Mutations in a minibinder against a Leuconostoc carnosum cell surface hydrolase

The target was a cell surface hydrolase from Leuconostoc carnosum.

Target sequence: MYYQMNHGSNDKLPKLEKQVNLAGHFDGIIGLDDKVNRNYFLKTGAPRYQNDSFRDLYQHRNNYPKKQVDILNIYGNLDDGTNSDGRVSNVSSRSLKYILQDRYHSYREIEIHGAMGQ

Starting binder sequence: SLNPPAGTVLISSLVPIDGGPEVILRKVMPLRELKRAIAAKVRAEKARHPDRPVTPESMARFIMAVHDDITAELKREARQ

A model of the two together, with the target as the first chain:
Amino acid sequence: MYYQMNHGSNDKLPKLEKQVNLAGHFDGIIGLDDKVNRNYFLKTGAPRYQNDSFRDLYQHRNNYPKKQVDILNIYGNLDDGTNSDGRVSNVSSRSLKYILQDRYHSYREIEIHGAMGQ
Amino acid sequence: SLNPPAGTVLISSLVPIDGGPEVILRKVMPLRELKRAIAAKVRAEKARHPDRPVTPESMARFIMAVHDDITAELKREARQ
Repeated sequence: MYYQMNHGSNDKLPKLEKQVNLAGHFDGIIGLDDKVNRNYFLKTGAPRYQNDSFRDLYQHRNNYPKKQVDILNIYGNLDDGTNSDGRVSNVSSRSLKYILQDRYHSYREIEIHGAMGQ
Repeated sequence: SLNPPAGTVLISSLVPIDGGPEVILRKVMPLRELKRAIAAKVRAEKARHPDRPVTPESMARFIMAVHDDITAELKREARQ
């Protein structure tokens, strides 16, 4: 799930300049797919396992405005060994960085850890 | 079973240092500290523009501004 905001002055076709994602799933969700549960990033930054949604987004990445959008990617980690928020794996949320390659202007993350009384 | 208080957050930025390749800068901080910094941005905006409502769009801007502040601090530390 993600939130987009615009700084553009054109109210008929707003220009996308900032994108905030909340628990985005760009390479599947936890469920019956064993590969989502065992996914990890390769040295290239790509996820080892890529679903059809991932491949479609990657294939069309050049439709994303070149060097225009500042991205903030927010996702959770329960710290229960699953590397997920219980529904969306951290690999799935963080795959957006690889999908877009160098199309974004800037990229930043916030990983929210589940709090167990410290 | 209890609902624990807010945990920690990991703040990460992918930035170039001194024209070099992009590196990942990271900071771990309590979620309450992040919330406090965001609240400070909201209070400052309200003080300057008391009639301006807080919207999802302005909140997203405040969060990004706090992240930018943390990133700038991390960049300065990395140069030292």

Nothing here was measured; every structure and every outcome is a computed prediction.

1. When T8V/S12T was made in the starting binder, predicted binding went up. Both positions lay in the binder's first strand, and their backbone hydrogen bonds, to target H113 and E109 respectively, survived the change. V8 also rested against H113, as T8 had not. T12 gained no contact, but threonine's β-branched side chain favors an extended backbone and may have steadied the strand pairing. Neither mutation could be credited alone, and the double mutant became the current lead.

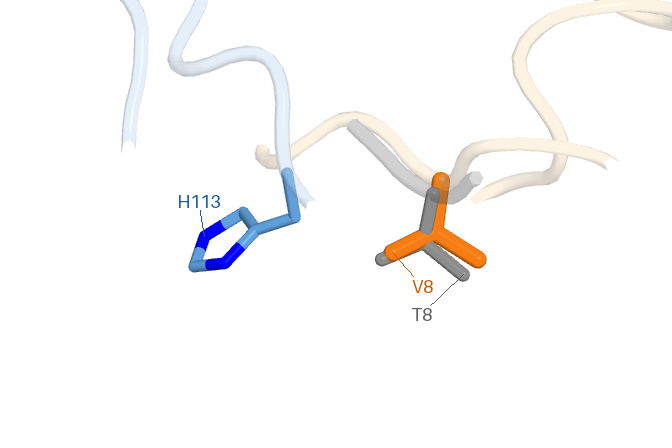
T8V beside target H113, with the old side chain in gray, the new one in orange and target residues in blue. Each close-up shows one of several predicted models, with close polar atoms joined by dashes; the description keeps to bonds found in a majority of the models.

2. In essence, L10F/L14I/M64T pushed predicted binding below that of the current lead. In the binder's first strand, F10 gained contact with target H113 and I14 with target K97 and Y107, although binder V8 no longer rested against H113. In the second helix, M64 had spanned target K18, D70, L72 and R108, whereas the short, polar threonine reached only K18. That loss plausibly outweighed the gains along the strand, and the mutant was dropped.

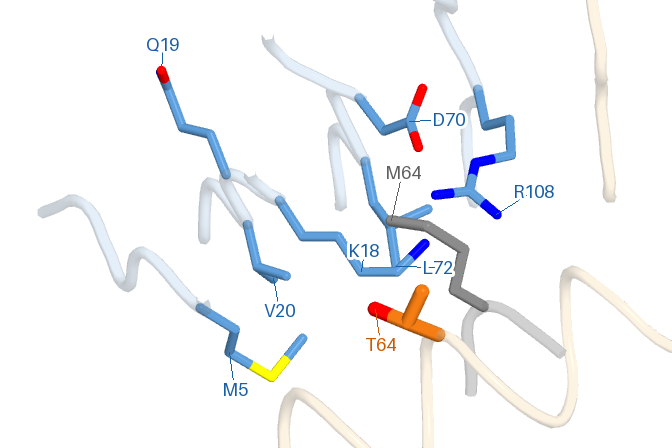
M64T with target M5, K18, Q19, V20, D70, L72 and R108.

3. The verdict on A6P was a predicted affinity improved over the current lead. This binder loop position had no lasting contact with the target as either alanine or proline, so contacts did not explain the gain. Proline restricts the backbone and may have helped to order the approach to the first strand. A6P joined T8V/S12T in the current lead.

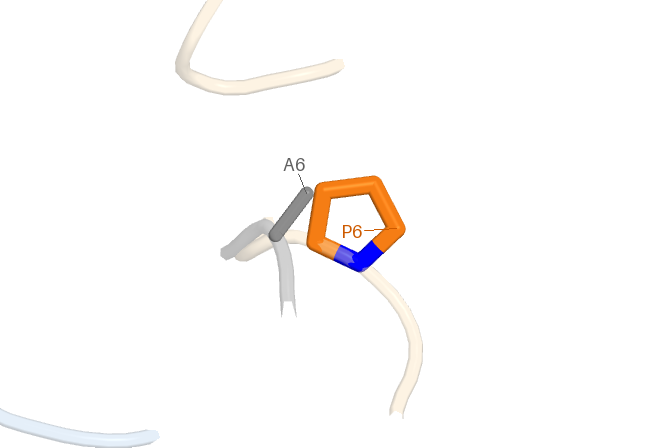
A6P in the binder loop, with no target residue near enough to be drawn.

4. When S13A/V28I/P56L was introduced, modelled binding went down. Binder S13, in the first strand, had grazed target Y107, and alanine grazed both Y107 and R108. Position 28 in the second strand stayed out of the interface, while leucine at 56 in the second helix met target Y3 as proline had. Elsewhere, binder I63 lost its hydrophobic contact with target L72, perhaps because replacing proline altered how the helix sat. The current lead was kept.

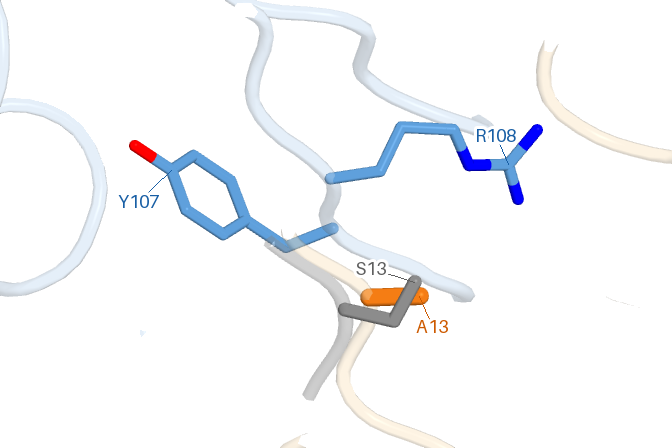
S13A with target Y107 and R108.

5. Overall, V8T/T12S/P56L drove predicted binding sharply downward. The binder shifted on the target, its strand positions 8 and 12 lost their backbone hydrogen bonds to target H113 and E109, and its helix position 56 left target Y3. Binder L14 and L34 also parted from target K97 and I110, respectively. Restoring the original strand residues may have loosened the pairing, but P56L could have contributed too. None of these mutations was retained.

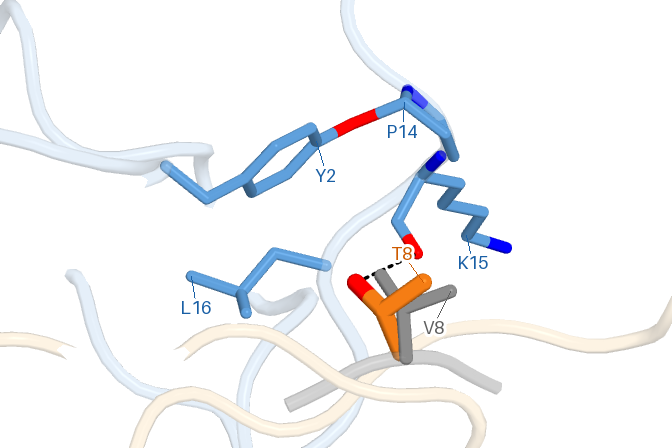
V8T, with the earlier binder superimposed on the mutant's pose, and target Y2, P14, K15 and L16.

6. The verdict on V8T/T12S/L34F was a computed affinity greatly diminished against the current lead, which stood. Here binder T8 and S12 kept their backbone hydrogen bonds, and F34 in the first helix lay against target I110 as leucine had. Packing was lost between binder position 8 and target H113, and between binder L14 and target K97, while binder P4 and G7 picked up contacts with H113. These modest changes hardly explained so large a fall, although the reversions shared with mutant 5 were a possible cause.

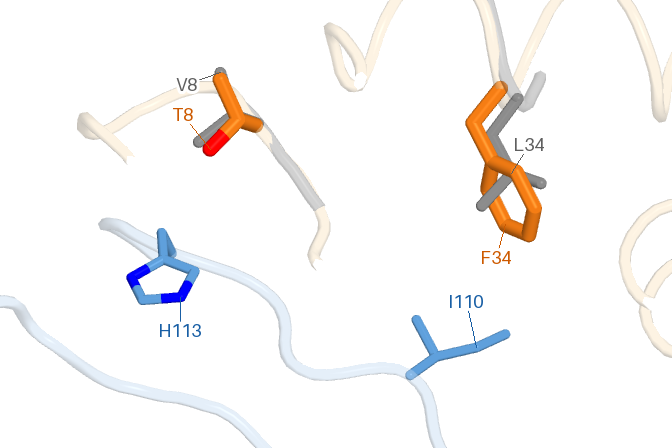
V8T/L34F with target I110 and H113.

7. When V9N/A60W/M64W was made, predicted binding fell steeply, and the mutant could not be placed reliably on the target. Binder V9, in the first strand, had lain against target I110 and I112, a hydrophobic pair ill suited to asparagine. In the second helix, A60 had fitted against target Y3, M5 and V20, and M64 against the patch around target L72. Two rigid tryptophans may have been too bulky there. The current lead was unchanged.

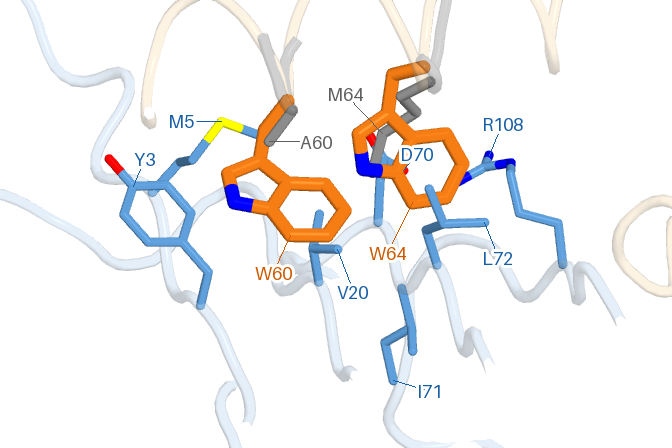
A60W/M64W, superimposed on the earlier design's pose, with target Y3, M5, V20, D70, I71, L72 and R108.

8. In short, E22M/I63L/M64I sent predicted binding far downward. No dependable bound arrangement emerged, so only the old contacts offered clues. Binder E22, in a loop, had merely brushed target Y104, while I63 and M64 in the second helix both met target L72. Their replacements were still hydrophobic but branched differently, suggesting that shape mattered on this surface, although E22M could not be excluded as a cause. The mutant was set aside.

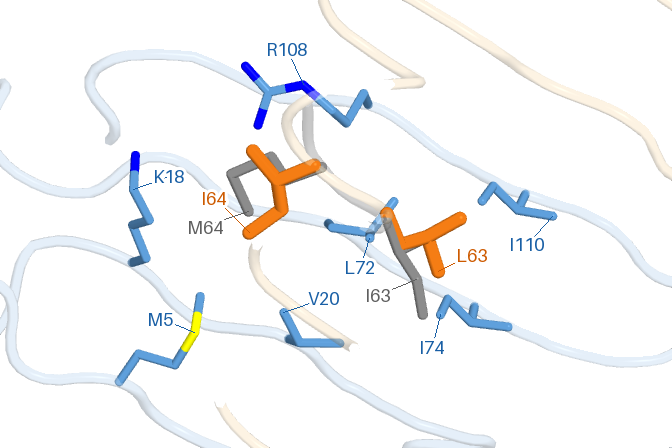
I63L/M64I, superimposed on the earlier design's pose, with target M5, K18, V20, L72, I74, R108 and I110.

9. The verdict on A60D was a predicted affinity about level with the current lead. In the binder's second helix, alanine had touched target Y3, M5 and V20, and aspartate kept only V20. Binder L14 also lost contact with target K97. Tolerance of a charge suggested that position 60 lay at a partly solvated rim of the interface. The mutation was not adopted.

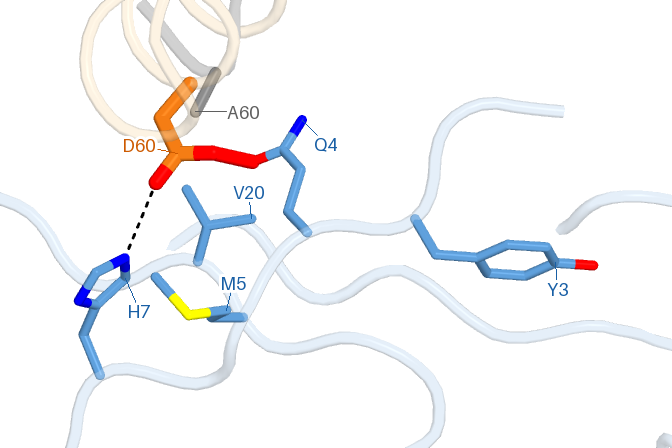
A60D with target Y3, Q4, M5, H7 and V20.

10. When L10R/R61I was introduced, modelled binding stayed about where it was. In the binder's first strand, R10 kept the backbone hydrogen bond to target E111 and added packing and a salt bridge with it. In the second helix, I61 gave up arginine's glancing contact with target M5, and A60 lost target V20. The salt bridge may have scarcely repaid the cost of desolvating its charges, or the losses may have cancelled it. The current lead remained.

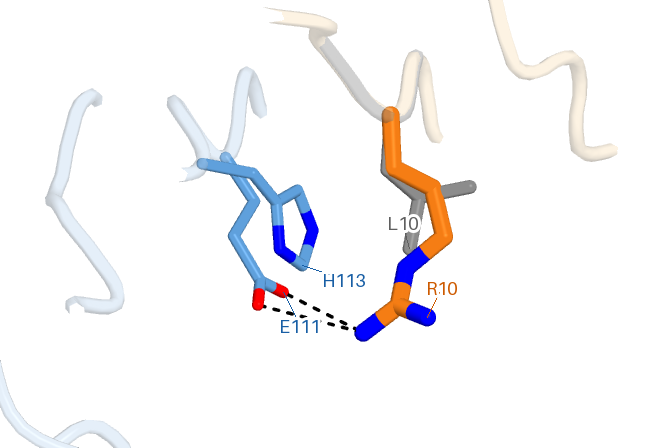
L10R with target E111 and H113.

11. Taken together, V8T/L14F/E45D pushed predicted binding upward. In the binder's first strand, L14 had touched target K97 and made a backbone hydrogen bond to target Y107. F14 gave up that bond but spread across K97, Y107 and E109, a surface whose aromatic ring and methylene groups can suit phenylalanine. Binder T8 lost valine's packing against target H113 but kept the backbone bond, and position 45 in the first helix remained outside the interface. Binder G7 gained a backbone bond to H113 and binder E22 a salt bridge to K97, while A60 eased away from target V20. F14 seemed the likeliest contributor, though it was not isolated. The triple mutant became the current lead.

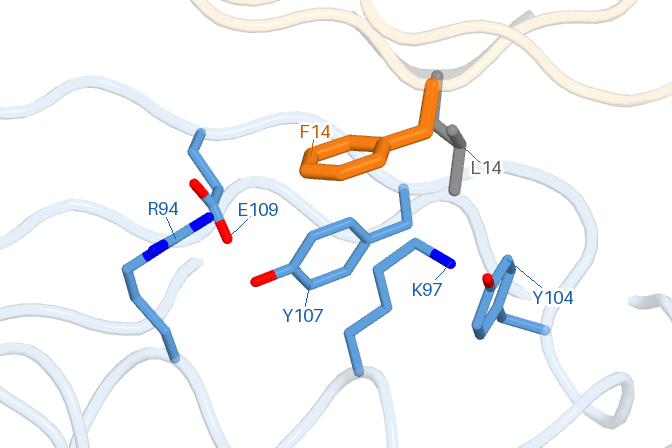
L14F with target R94, K97, Y104, Y107 and E109.

12. The verdict on A60D/V66A was a computed affinity essentially retained from the current lead. Both positions lay in the binder's second helix. D60 settled against target V20, which alanine had only skimmed, and position 66 had no persistent target contact before or after. The closer approach to V20 brought no evident benefit, and neither mutation was carried forward.

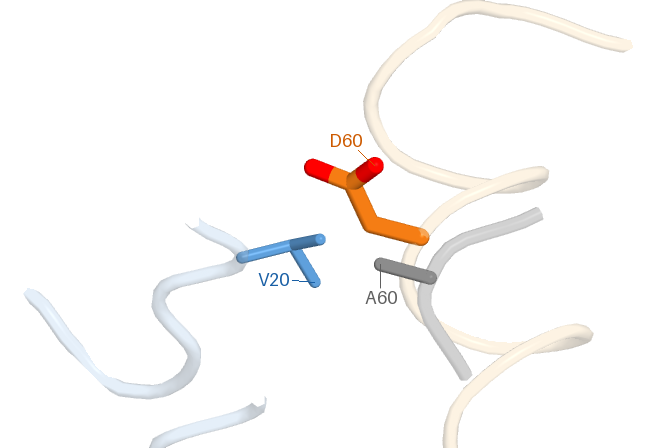
A60D with target V20.

13. When F14I/M64I was made, predicted binding dropped markedly, and the binder adopted a different pose. Its strand position 14 exchanged target K97, Y107 and E109 for H25, and its helix position 64 exchanged target K18, D70, I71 and L72 for L22 and M116. Isoleucine offers neither the flat face of phenylalanine nor the flexible reach of methionine, so two anchors may have been weakened at once. The current lead was kept.

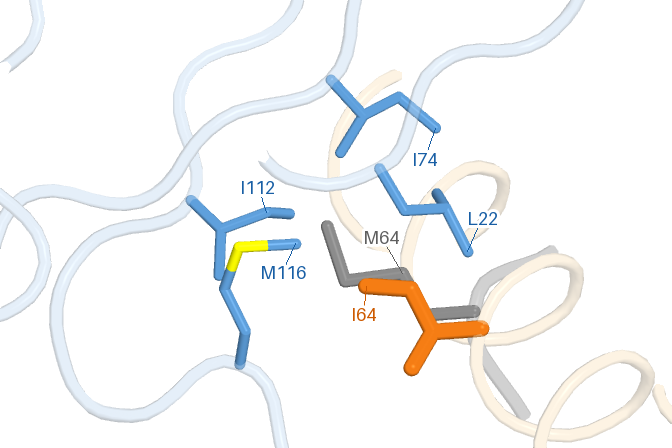
M64I, with the earlier binder superimposed on the mutant's pose, and target L22, I74, I112 and M116.

14. In effect, K46A/A60D moved predicted binding in neither direction. Binder position 46, in the first helix, did not engage the target as lysine or alanine. D60 again drew closer to target V20, while binder L10 ceased to lean on target E111. Aspartate at 60 once more appeared tolerable without being useful, and the current lead stood.

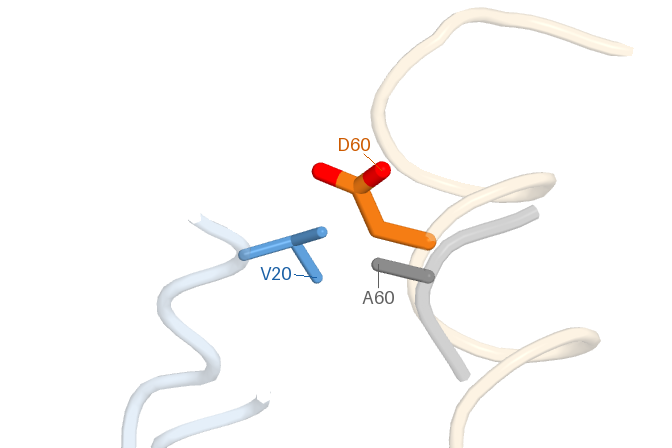
A60D beside target V20.

15. The verdict on V42R was a modelled affinity much like that of the current lead. Neither residue at this position in the binder's first helix held a contact with the target, which probably explained why a long, charged side chain was accepted. Binder P56 and A60 gained contacts with target Y3 and M5, respectively, to no apparent advantage. The mutation was not kept.

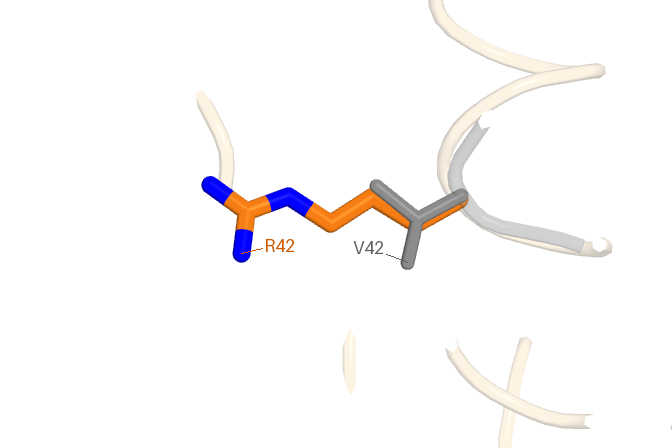
V42R, with no target residue near enough to be drawn.

16. When V42R/A47R/V66A was introduced, predicted binding stayed roughly put. Binder positions 42 and 47 in the first helix, and 66 in the second, lacked stable target contacts in either form. The added positive charges seemed to find no partner across the interface, and the current lead remained in place.

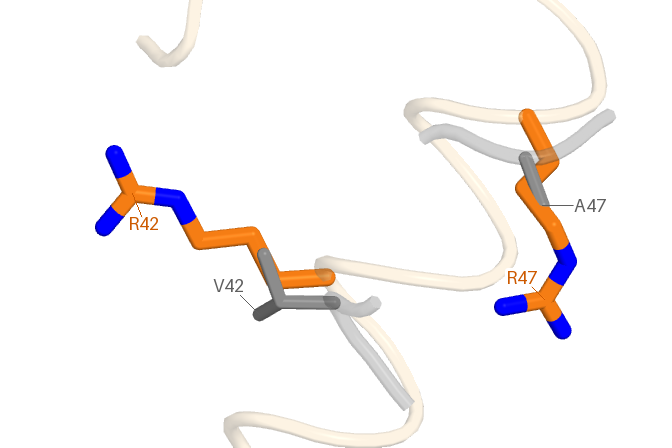
V42R/A47R, with no target residue close enough to appear.

17. On its own, V66A pushed predicted binding steeply downward. The binder took up a different pose, although neither residue at this second-helix position had a sustained target contact. A smaller side chain might have loosened the binder's own packing, but mutants 12 and 16 had carried the same mutation without penalty. The result was therefore unexplained by the contacts and was weak evidence that valine was required. The mutant was discarded.

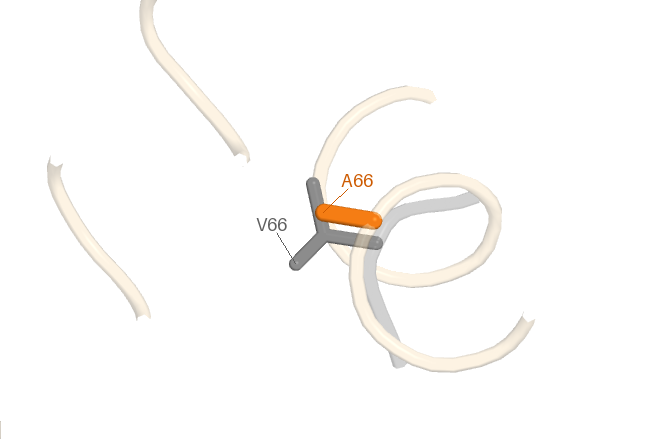
V66A, with the earlier binder superimposed on the mutant's pose and no target residue near enough to be drawn.

The best design overall was mutant 11, which differed from the start by A6P/S12T/L14F/E45D. It was predicted to bind far better than the starting binder, and its interface was modelled with confidence.

Final binder sequence: SLNPPPGTVLITSFVPIDGGPEVILRKVMPLRELKRAIAAKVRADKARHPDRPVTPESMARFIMAVHDDITAELKREARQ

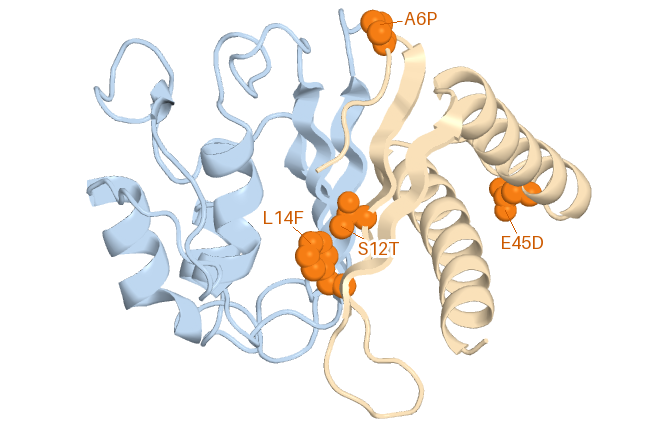
The whole final complex, with the target in pale blue, the binder in pale orange and the side chains that differ from the start as orange spheres.

The predictions favored a binder strand paired with the target's E109 to H113 segment through the backbones of G7, T8, L10 and T12, with proline at 6 just ahead of it. Position 8 accepted threonine or valine. Threonine seemed preferable at 12, since both returns to serine fared much worse, though always alongside other mutations. Hydrophobic binder residues V9, I11 and L34 covered target I110. An aromatic ring at binder position 14 appeared to suit target K97, Y107 and E109, with acidic binder E22 pairing with the lysine.

In the binder's second helix, the favored design placed I63 and a long, flexible M64 over target L72, set H67 against target R108 and I110 with a hydrogen bond to the E109 backbone, and paired D68 with R108. New charges at binder positions 10, 42, 47 and 60 brought no predicted gain, and V66A was an uncertain risk. The predictions argued most consistently against replacing M64, and also against mutants carrying isoleucine at 14, leucine at 56, or asparagine at 9 with tryptophan at 60, although each of these was tested only in combination.